Biochemist: This site on a 3-keto-disaccharide hydrolase from Pseudomonadota is mostly loops, with charges of both signs scattered among polar and hydrophobic groups. How does an 83-residue minibinder satisfy such a mixed surface?

Target: MNIVRWSAAAAAITALTLTGCASHGPNAGFTPLLGSAQGLGAFERVAEANWTLVDGVLAADQGGKVPAYLVTRESYQDFVIRAEVWVSDDANSGIFFRCAEPKNINDKTCYEANLFDQRPDPSYGTGAIVNIAKVNPMPKAGGRWNTLEITAKGPQLTFVLNGQKTADVQDRQLSKGPVALQWGRGTVKFRKVEIKAL

Starting binder: MVKYTEEQKEEYKKAAKEFLEKKGLEDLIDSIEKTLDKSLDAGYKSKFILEALHPFQSDFLRKGKSVSDFEDFLDALEEAAKR

This is the structural model for those sequences.
């Protein structure tokens, strides 16, 4: 019995409208950097750490004697970065931005928003922009998920850690470049890392 | 806080100088020695003495050295610290 029925072909449209909706309210214009279709392919690796990306969580807990980075292939000038970062008490981690030398990541070639509770000079530890904006007292990040928001708008640099503005300075040394995620020591985890160009 | 003897400080600086001269990185000696002096005089634990040198990795790379060359440098200093 060969009855052709062609009235049931249009069932797939609604699902596509639900998959991309982070565009409402205060999250409008943010692009995720983790868990995209490219996975970690949006990044270059600098040095060695055991990076994994599982269920939207980027993690590392082992590496070499030097810090390791995941460096975005894209460059950014003015932006807001949002991230959630879990660090162990002994961790050295951070978000580097406006990196002038994508293969030479450090606190002179990038701005560094720091997570480093055990830094011997704590004035540039957790919550600082290293060499640019000191903290006093240094807040602690270890043993929990932290919220980070970093704004770069012309020379204006701000770092908001767990809802507290820990840095708010002007600096003109760097104007654009990629973002880098650091493993320096201990256990570090990143999730919900997103960026909005301004 | 660690109290380093002058002999211990000299072992770090000697190891750094010898490595840098062998690799043709003599122009880094003064800045590396100043960083070592600062961290040693401040009494940093040995792991943080070496970590204070991490920013010099970029200077190695700019001069055509590898990350492995910089790791070998840190190894040489770590060995000097054991003496």
């Amino acid at each position: 019995m060969n009855i052709v029925r062609w009235s049931a072909a249009a069932a797939a449209i609604t699902a596509l409208t639900l998959t991309g909706c982070a565009s409402h309210g205060p999250n409008a214009g943010f692009t995720p950097l983790l868990g995209s279709a490219q996975g970690l392919g949006a990044f270059e690796r600098v040095a060695e750490a055991n990076w994994t990306l599982v269920d939207g969580v980027l993690a590392a807990d082992q590496g070499g004697k030097v810090p390791a980075y995941l460096v975005t292939r894209e460059s950014y000038q003015d932006f807001v970065i949002r991230a959630e970062v879990w660090v162990s008490d002994d961790a050295n981690s951070g978000i580097f931005f406006r990196c002038a030398e994508p293969k030479n990541i450090n606190d002179k070639t990038c701005y560094e928003a720091n997570l480093f509770d055990q830094r011997p000079d704590p004035s540039y530890g957790t919550g600082a922009i290293v060499n640019i904006a000191k903290v006093n007292p240094m807040p602690k990040a270890g043993g929990r998920w932290n919220t980070l928001e970093i704004t770069a708008k012309g020379p204006q640099l701000t770092f908001v850690l767990n809802g507290q503005k820990t840095a708010d300075v002007q600096d003109r040394q760097l104007s654009k470049g990629p973002v880098a995620l650091q493993w320096g020591r201990g256990t570090v985890k990143f999730r919900k890392v997103e960026i909005k160009a301004l | 806080m660690v109290k380093y003897t002058e002999e211990q400080k000299e072992e770090y600086k000697k190891a750094a100088k010898e490595f840098l001269e062998k690799k043709g990185l003599e122009d880094l000696i003064d800045s590396i020695e100043k960083t070592l002096d600062k961290s040693l005089d401040a009494g940093y634990k040995s792991k943080f003495i070496l970590e204070a040198l991490h920013p010099f990795q970029s200077d190695f790379l700019r001069k055509g050295k590898s990350v492995s060359d910089f790791e070998d440098f840190l190894d040489a200093l770590e060995e000097a610290a054991k003496r």

Structural biologist: Every structure and effect we discuss comes from computer prediction, not measurement.

Biochemist: Take p.Lys47Ile in binder helix 3, where the lysine sits near the target's Arg185.

Structural biologist: The variant is expected to be a stronger binder and becomes the baseline, the design we build on. Ile47 only grazes Arg185, but binder Phe48 now rests against that arginine. Removing repulsion between positive charges probably helps.

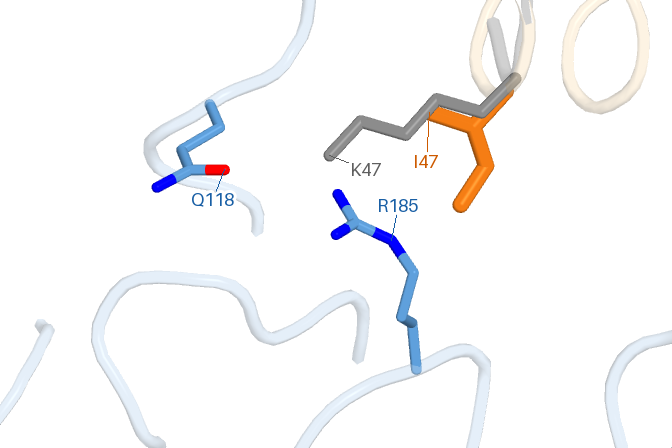
The p.Lys47Ile swap, with the old side chain gray, the new one orange, and target Gln118 and Arg185 blue. The close-ups each come from a single predicted structure, whose polar contacts are dashed; only those that persist from model to model count as bonds in the text.

Biochemist: In the same helix, Leu61 brushes target Lys103 and Asn104. What does p.Leu61Tyr do?

Structural biologist: Predicted binding is about the same, so the baseline stays. Tyrosine finds no lasting contact, which suggests its ring adds little here.

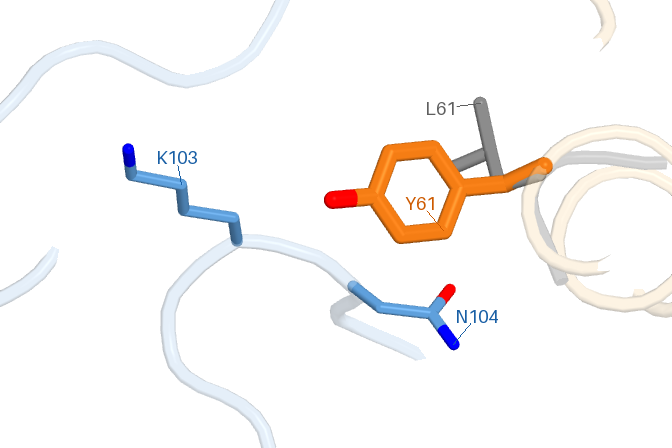
The p.Leu61Tyr swap beside target Lys103 and Asn104.

Biochemist: And p.Phe70Met, in helix 4? The phenylalanine lies against target Val66.

Structural biologist: A stronger binder is expected, and Met70 is carried forward. It still touches Val66, while binder Phe48, His54 and Ser58 gain contacts with target Gln118, Val66 and Asn104, respectively. A flexible side chain may let the helices settle better.

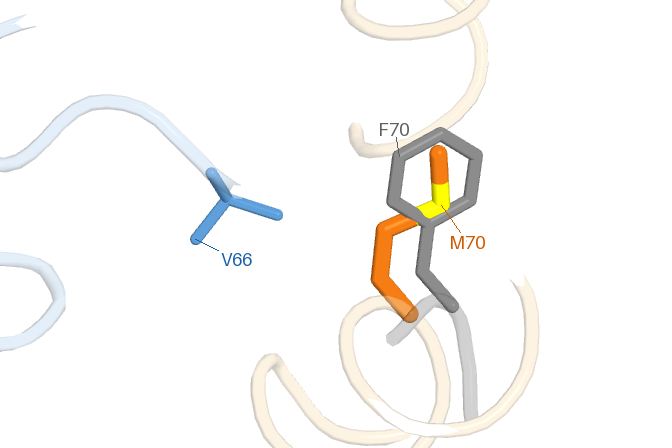
The p.Phe70Met swap with target Val66.

Biochemist: What about p.Leu40Ile, at a helix 2 position without persistent target contact?

Structural biologist: We expect a comparable binder, and Leu40 stays. Isoleucine doesn't engage the target either, so this conservative swap probably goes unnoticed at the interface.

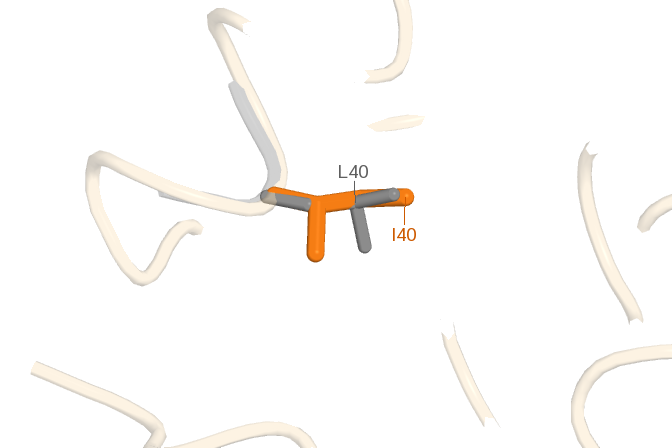
The p.Leu40Ile swap, with no target residue near enough to draw.

Biochemist: Phe48, in helix 3, nestles among target Phe116, Gln118, Pro120 and Arg185. How does p.Phe48Leu fare?

Structural biologist: It is expected to be a far weaker binder, so we keep Phe48. The variant cannot be reliably placed on the target. Leucine is hydrophobic too, but presumably lacks the broad, flat face needed to span that patch.

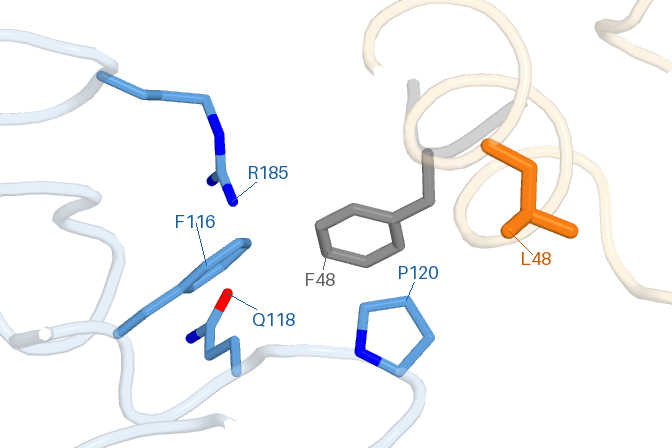
The p.Phe48Leu variant laid onto the earlier design's pose, with target Phe116, Gln118, Pro120 and Arg185.

Biochemist: Glu78, in helix 4, lies along target Lys65 and forms a salt bridge with it. What follows from p.Glu78Gly?

Structural biologist: The prediction is a much weaker binder, and the swap is dropped. Glycine has no stable target contact, and binder Glu71 loses its hydrogen bond to the backbone of target Val66. Losing the charge pair probably hurts, and glycine may also loosen the helix.

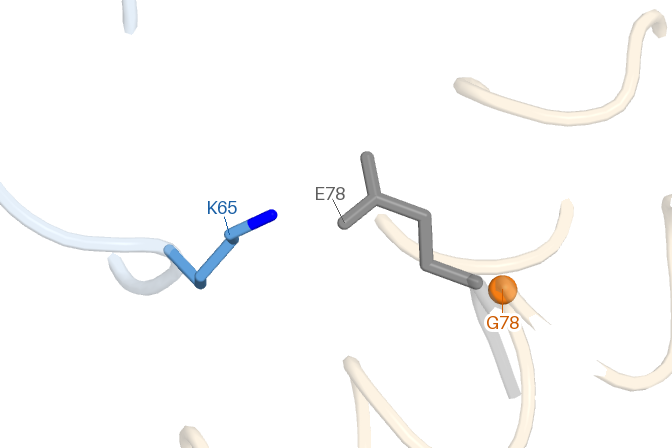
The p.Glu78Gly swap beside target Lys65.

Biochemist: Then comes p.Phe56Pro in helix 3, where the phenylalanine has no regular partner on the target.

Structural biologist: This one is expected to be a stronger binder, and Pro56 joins the baseline. Proline doesn't engage the target either, but target Val66 gains contact with binder Val67 and loses it with binder His54. Proline often bends helices, so it might reposition this one, though the contacts don't establish why it helps.

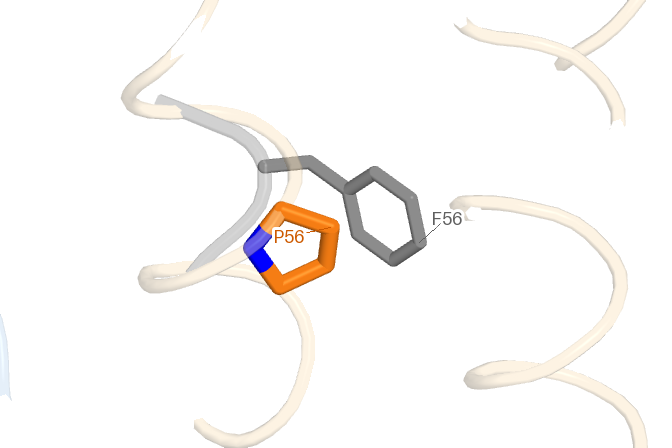
The p.Phe56Pro swap, with no target residue within drawing range.

Biochemist: What does p.Leu61Tyr do on this baseline, where Leu61 rests on target Asn104?

Structural biologist: Now a far weaker binder is expected, so leucine remains. Tyrosine still touches Asn104, but binder Ser58 trades its hydrogen bond to that residue for one involving backbone. Binder Leu50 and Glu71 also lose their packing against target Lys65 and Gly64, respectively. Since this swap is neutral before Met70 and Pro56 arrive, the newer arrangement may leave less room for a ring.

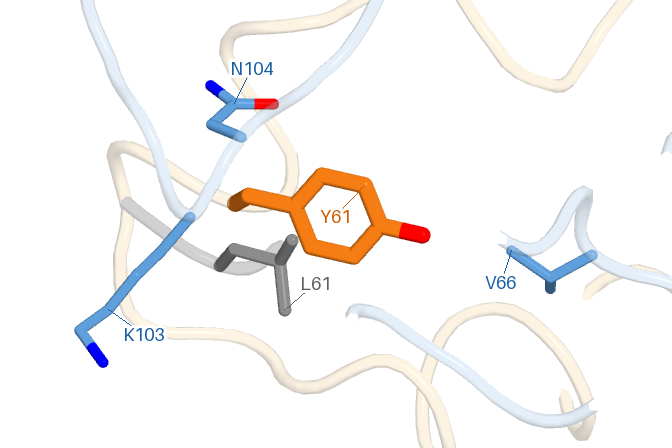
The p.Leu61Tyr swap with target Val66, Lys103 and Asn104.

Biochemist: How about p.Lys23His? That helix 1 lysine makes no consistent contact with the target.

Structural biologist: It gives what is expected to be a much weaker binder, and Lys23 stays. No dependable bound arrangement emerges, and the contacts don't explain why.

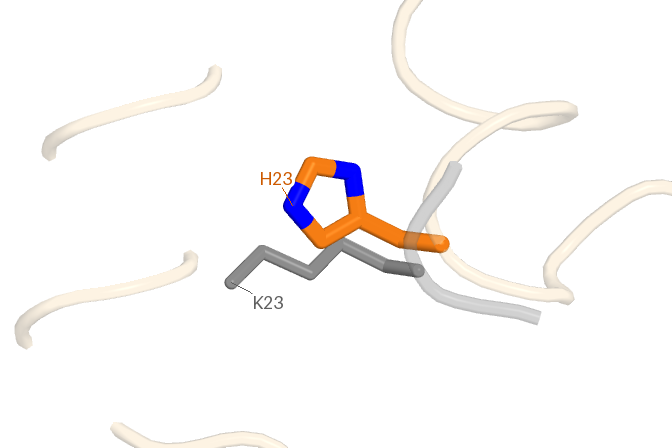
The p.Lys23His swap, with no target residue close enough to show.

Biochemist: Arg62, in helix 3, makes a salt bridge with target Glu101. What happens with p.Arg62Met?

Structural biologist: Predicted binding is far weaker, so arginine is retained. The variant's position on the target is uncertain. Methionine is long but uncharged, which points to the lost salt bridge as the likely cause.

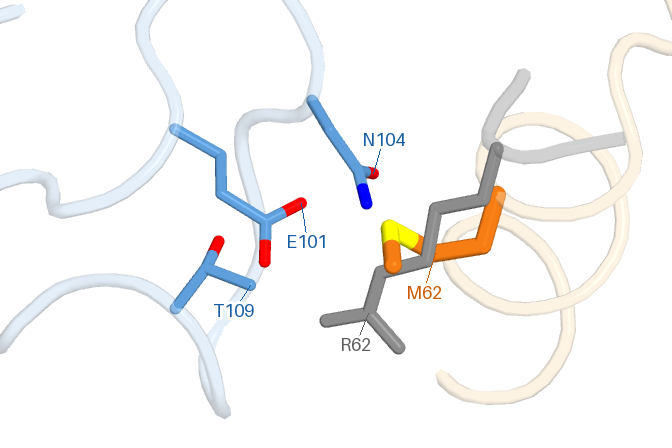
The p.Arg62Met swap with target Glu101, Asn104 and Thr109.

Biochemist: And the trial of p.Leu74Met, where the helix 4 leucine leans on target Lys65?

Structural biologist: We expect a weaker binder and keep Leu74. Methionine still meets Lys65, and binder Asp75 gains packing there, but binder Leu50 and Val67 lose touch with target Lys65 and Val66, respectively. Leucine's branched shape may support the surrounding fit better.

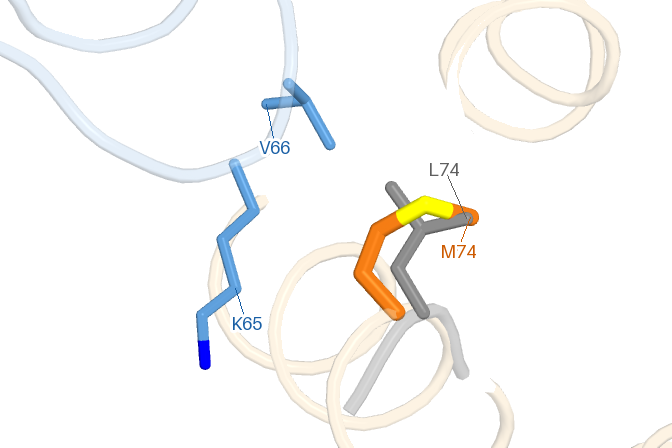
The p.Leu74Met swap beside target Lys65 and Val66.

Biochemist: Glu71, also in helix 4, fits against target Gly64, Lys65 and Val66, hydrogen-bonding to the backbone of the latter two. What about p.Glu71Lys?

Structural biologist: That is expected to be a far weaker binder, and the baseline stands. No convincing complex is predicted. Lysine cannot accept hydrogen bonds from backbone amides as glutamate can, and it probably repels target Lys65 as well.

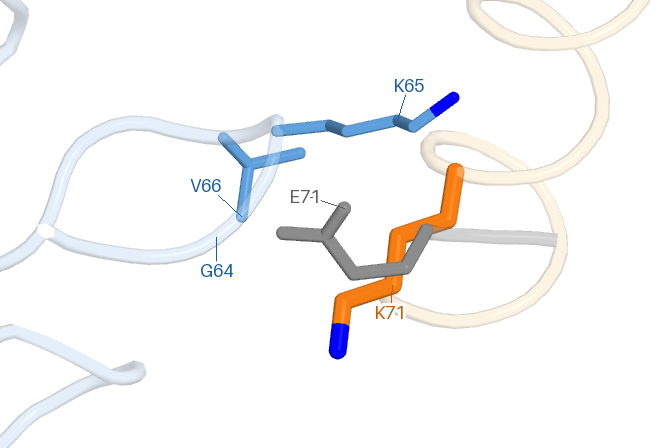
The p.Glu71Lys swap with target Gly64, Lys65 and Val66.

Biochemist: Binder Met70 sits against target Val66. What comes of p.Met70Phe, which restores the original residue?

Structural biologist: A much weaker binder is predicted, so Met70 holds. The variant has no trustworthy placement, although earlier designs dock with phenylalanine here. Both comparisons favor methionine, and Pro56 may make the rigid ring harder to accommodate.

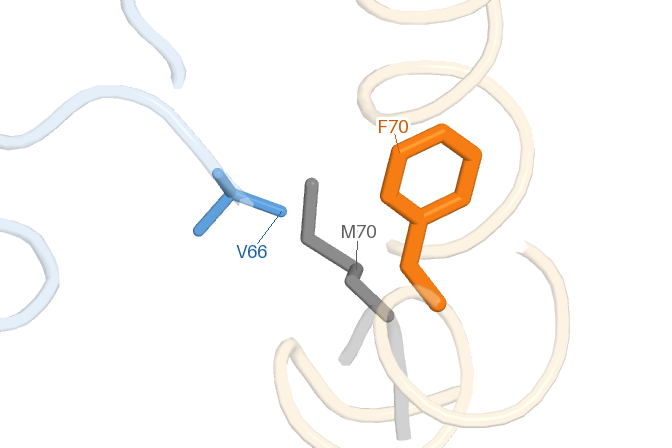
The p.Met70Phe swap beside target Val66.

Biochemist: In helix 3, Ser58 hydrogen-bonds to target Asn104 and Asn106. How does p.Ser58Tyr turn out?

Structural biologist: The expectation is a far weaker binder, and serine stays. Tyrosine keeps no sustained contact with the target. Its hydroxyl probably sits too far from the helix to replace serine's bonds.

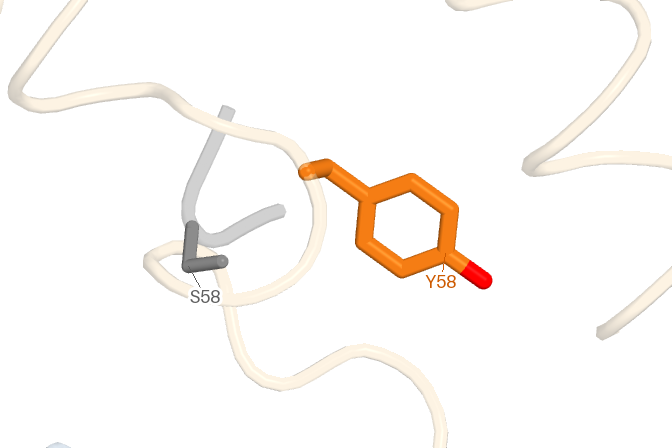
The p.Ser58Tyr swap, with the old binder laid onto the new pose and no target residue near enough to draw.

Biochemist: Pro55, in that same helix, just skims target Asn106 and Asp107. What does p.Pro55Met give?

Structural biologist: It is expected to be a much weaker binder and isn't adopted. Methionine presses against target Asn106, Asp107 and Lys108, but binder Leu50 and Glu78 lose packing with target Lys65, as does binder Val67 with target Val66. The new contacts may come at the price of tilting the binder away from that loop.

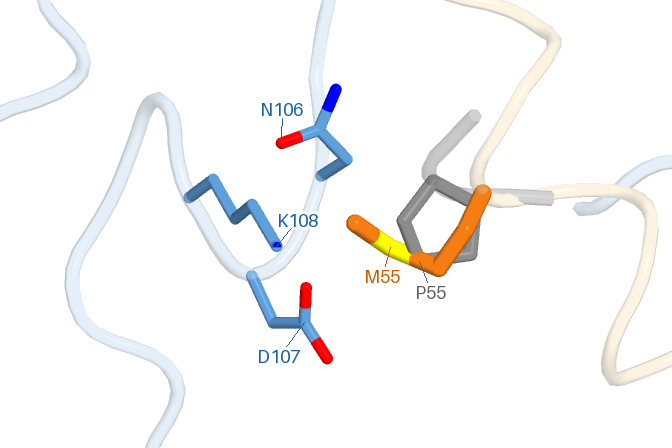
The p.Pro55Met swap with target Asn106, Asp107 and Lys108.

Biochemist: Which design comes out best overall?

Structural biologist: The one carrying p.Lys47Ile, p.Phe56Pro and p.Phe70Met. It is expected to be a far stronger binder than the start, and its interface is predicted with confidence.

Final binder: MVKYTEEQKEEYKKAAKEFLEKKGLEDLIDSIEKTLDKSLDAGYKSIFILEALHPPQSDFLRKGKSVSDMEDFLDALEEAAKR

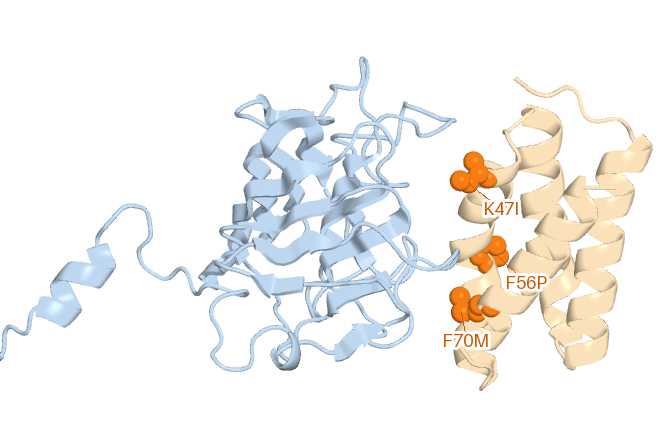
The final complex, with the target pale blue, the binder pale orange, and side chains that differ from the start as orange spheres.

Biochemist: So what does this target want from a binder?

Structural biologist: Along binder helix 3, the predictions favor aromatic Phe48 against the patch around target Phe116 and Pro120, with uncharged Ile47 and acidic Glu51 beside target Arg185. Small, polar Ser58 suits the target's Asn104 and Asn106, and positive Arg62 pairs with target Glu101.

In helix 4, they favor acidic Glu71 and Glu78, branched Leu74 and flexible Met70 around target Lys65 and Val66. Binder Asp75 also pairs with that lysine, though neither it nor Glu51 is tested by a swap.

They also favor keeping binder Pro55, Pro56 and Lys23, despite little or no direct contact. They argue against positive charges facing target Lys65 or Arg185, bulky rings at binder positions 58, 61 and 70, and added contacts that cost the packing around target Lys65 and Val66.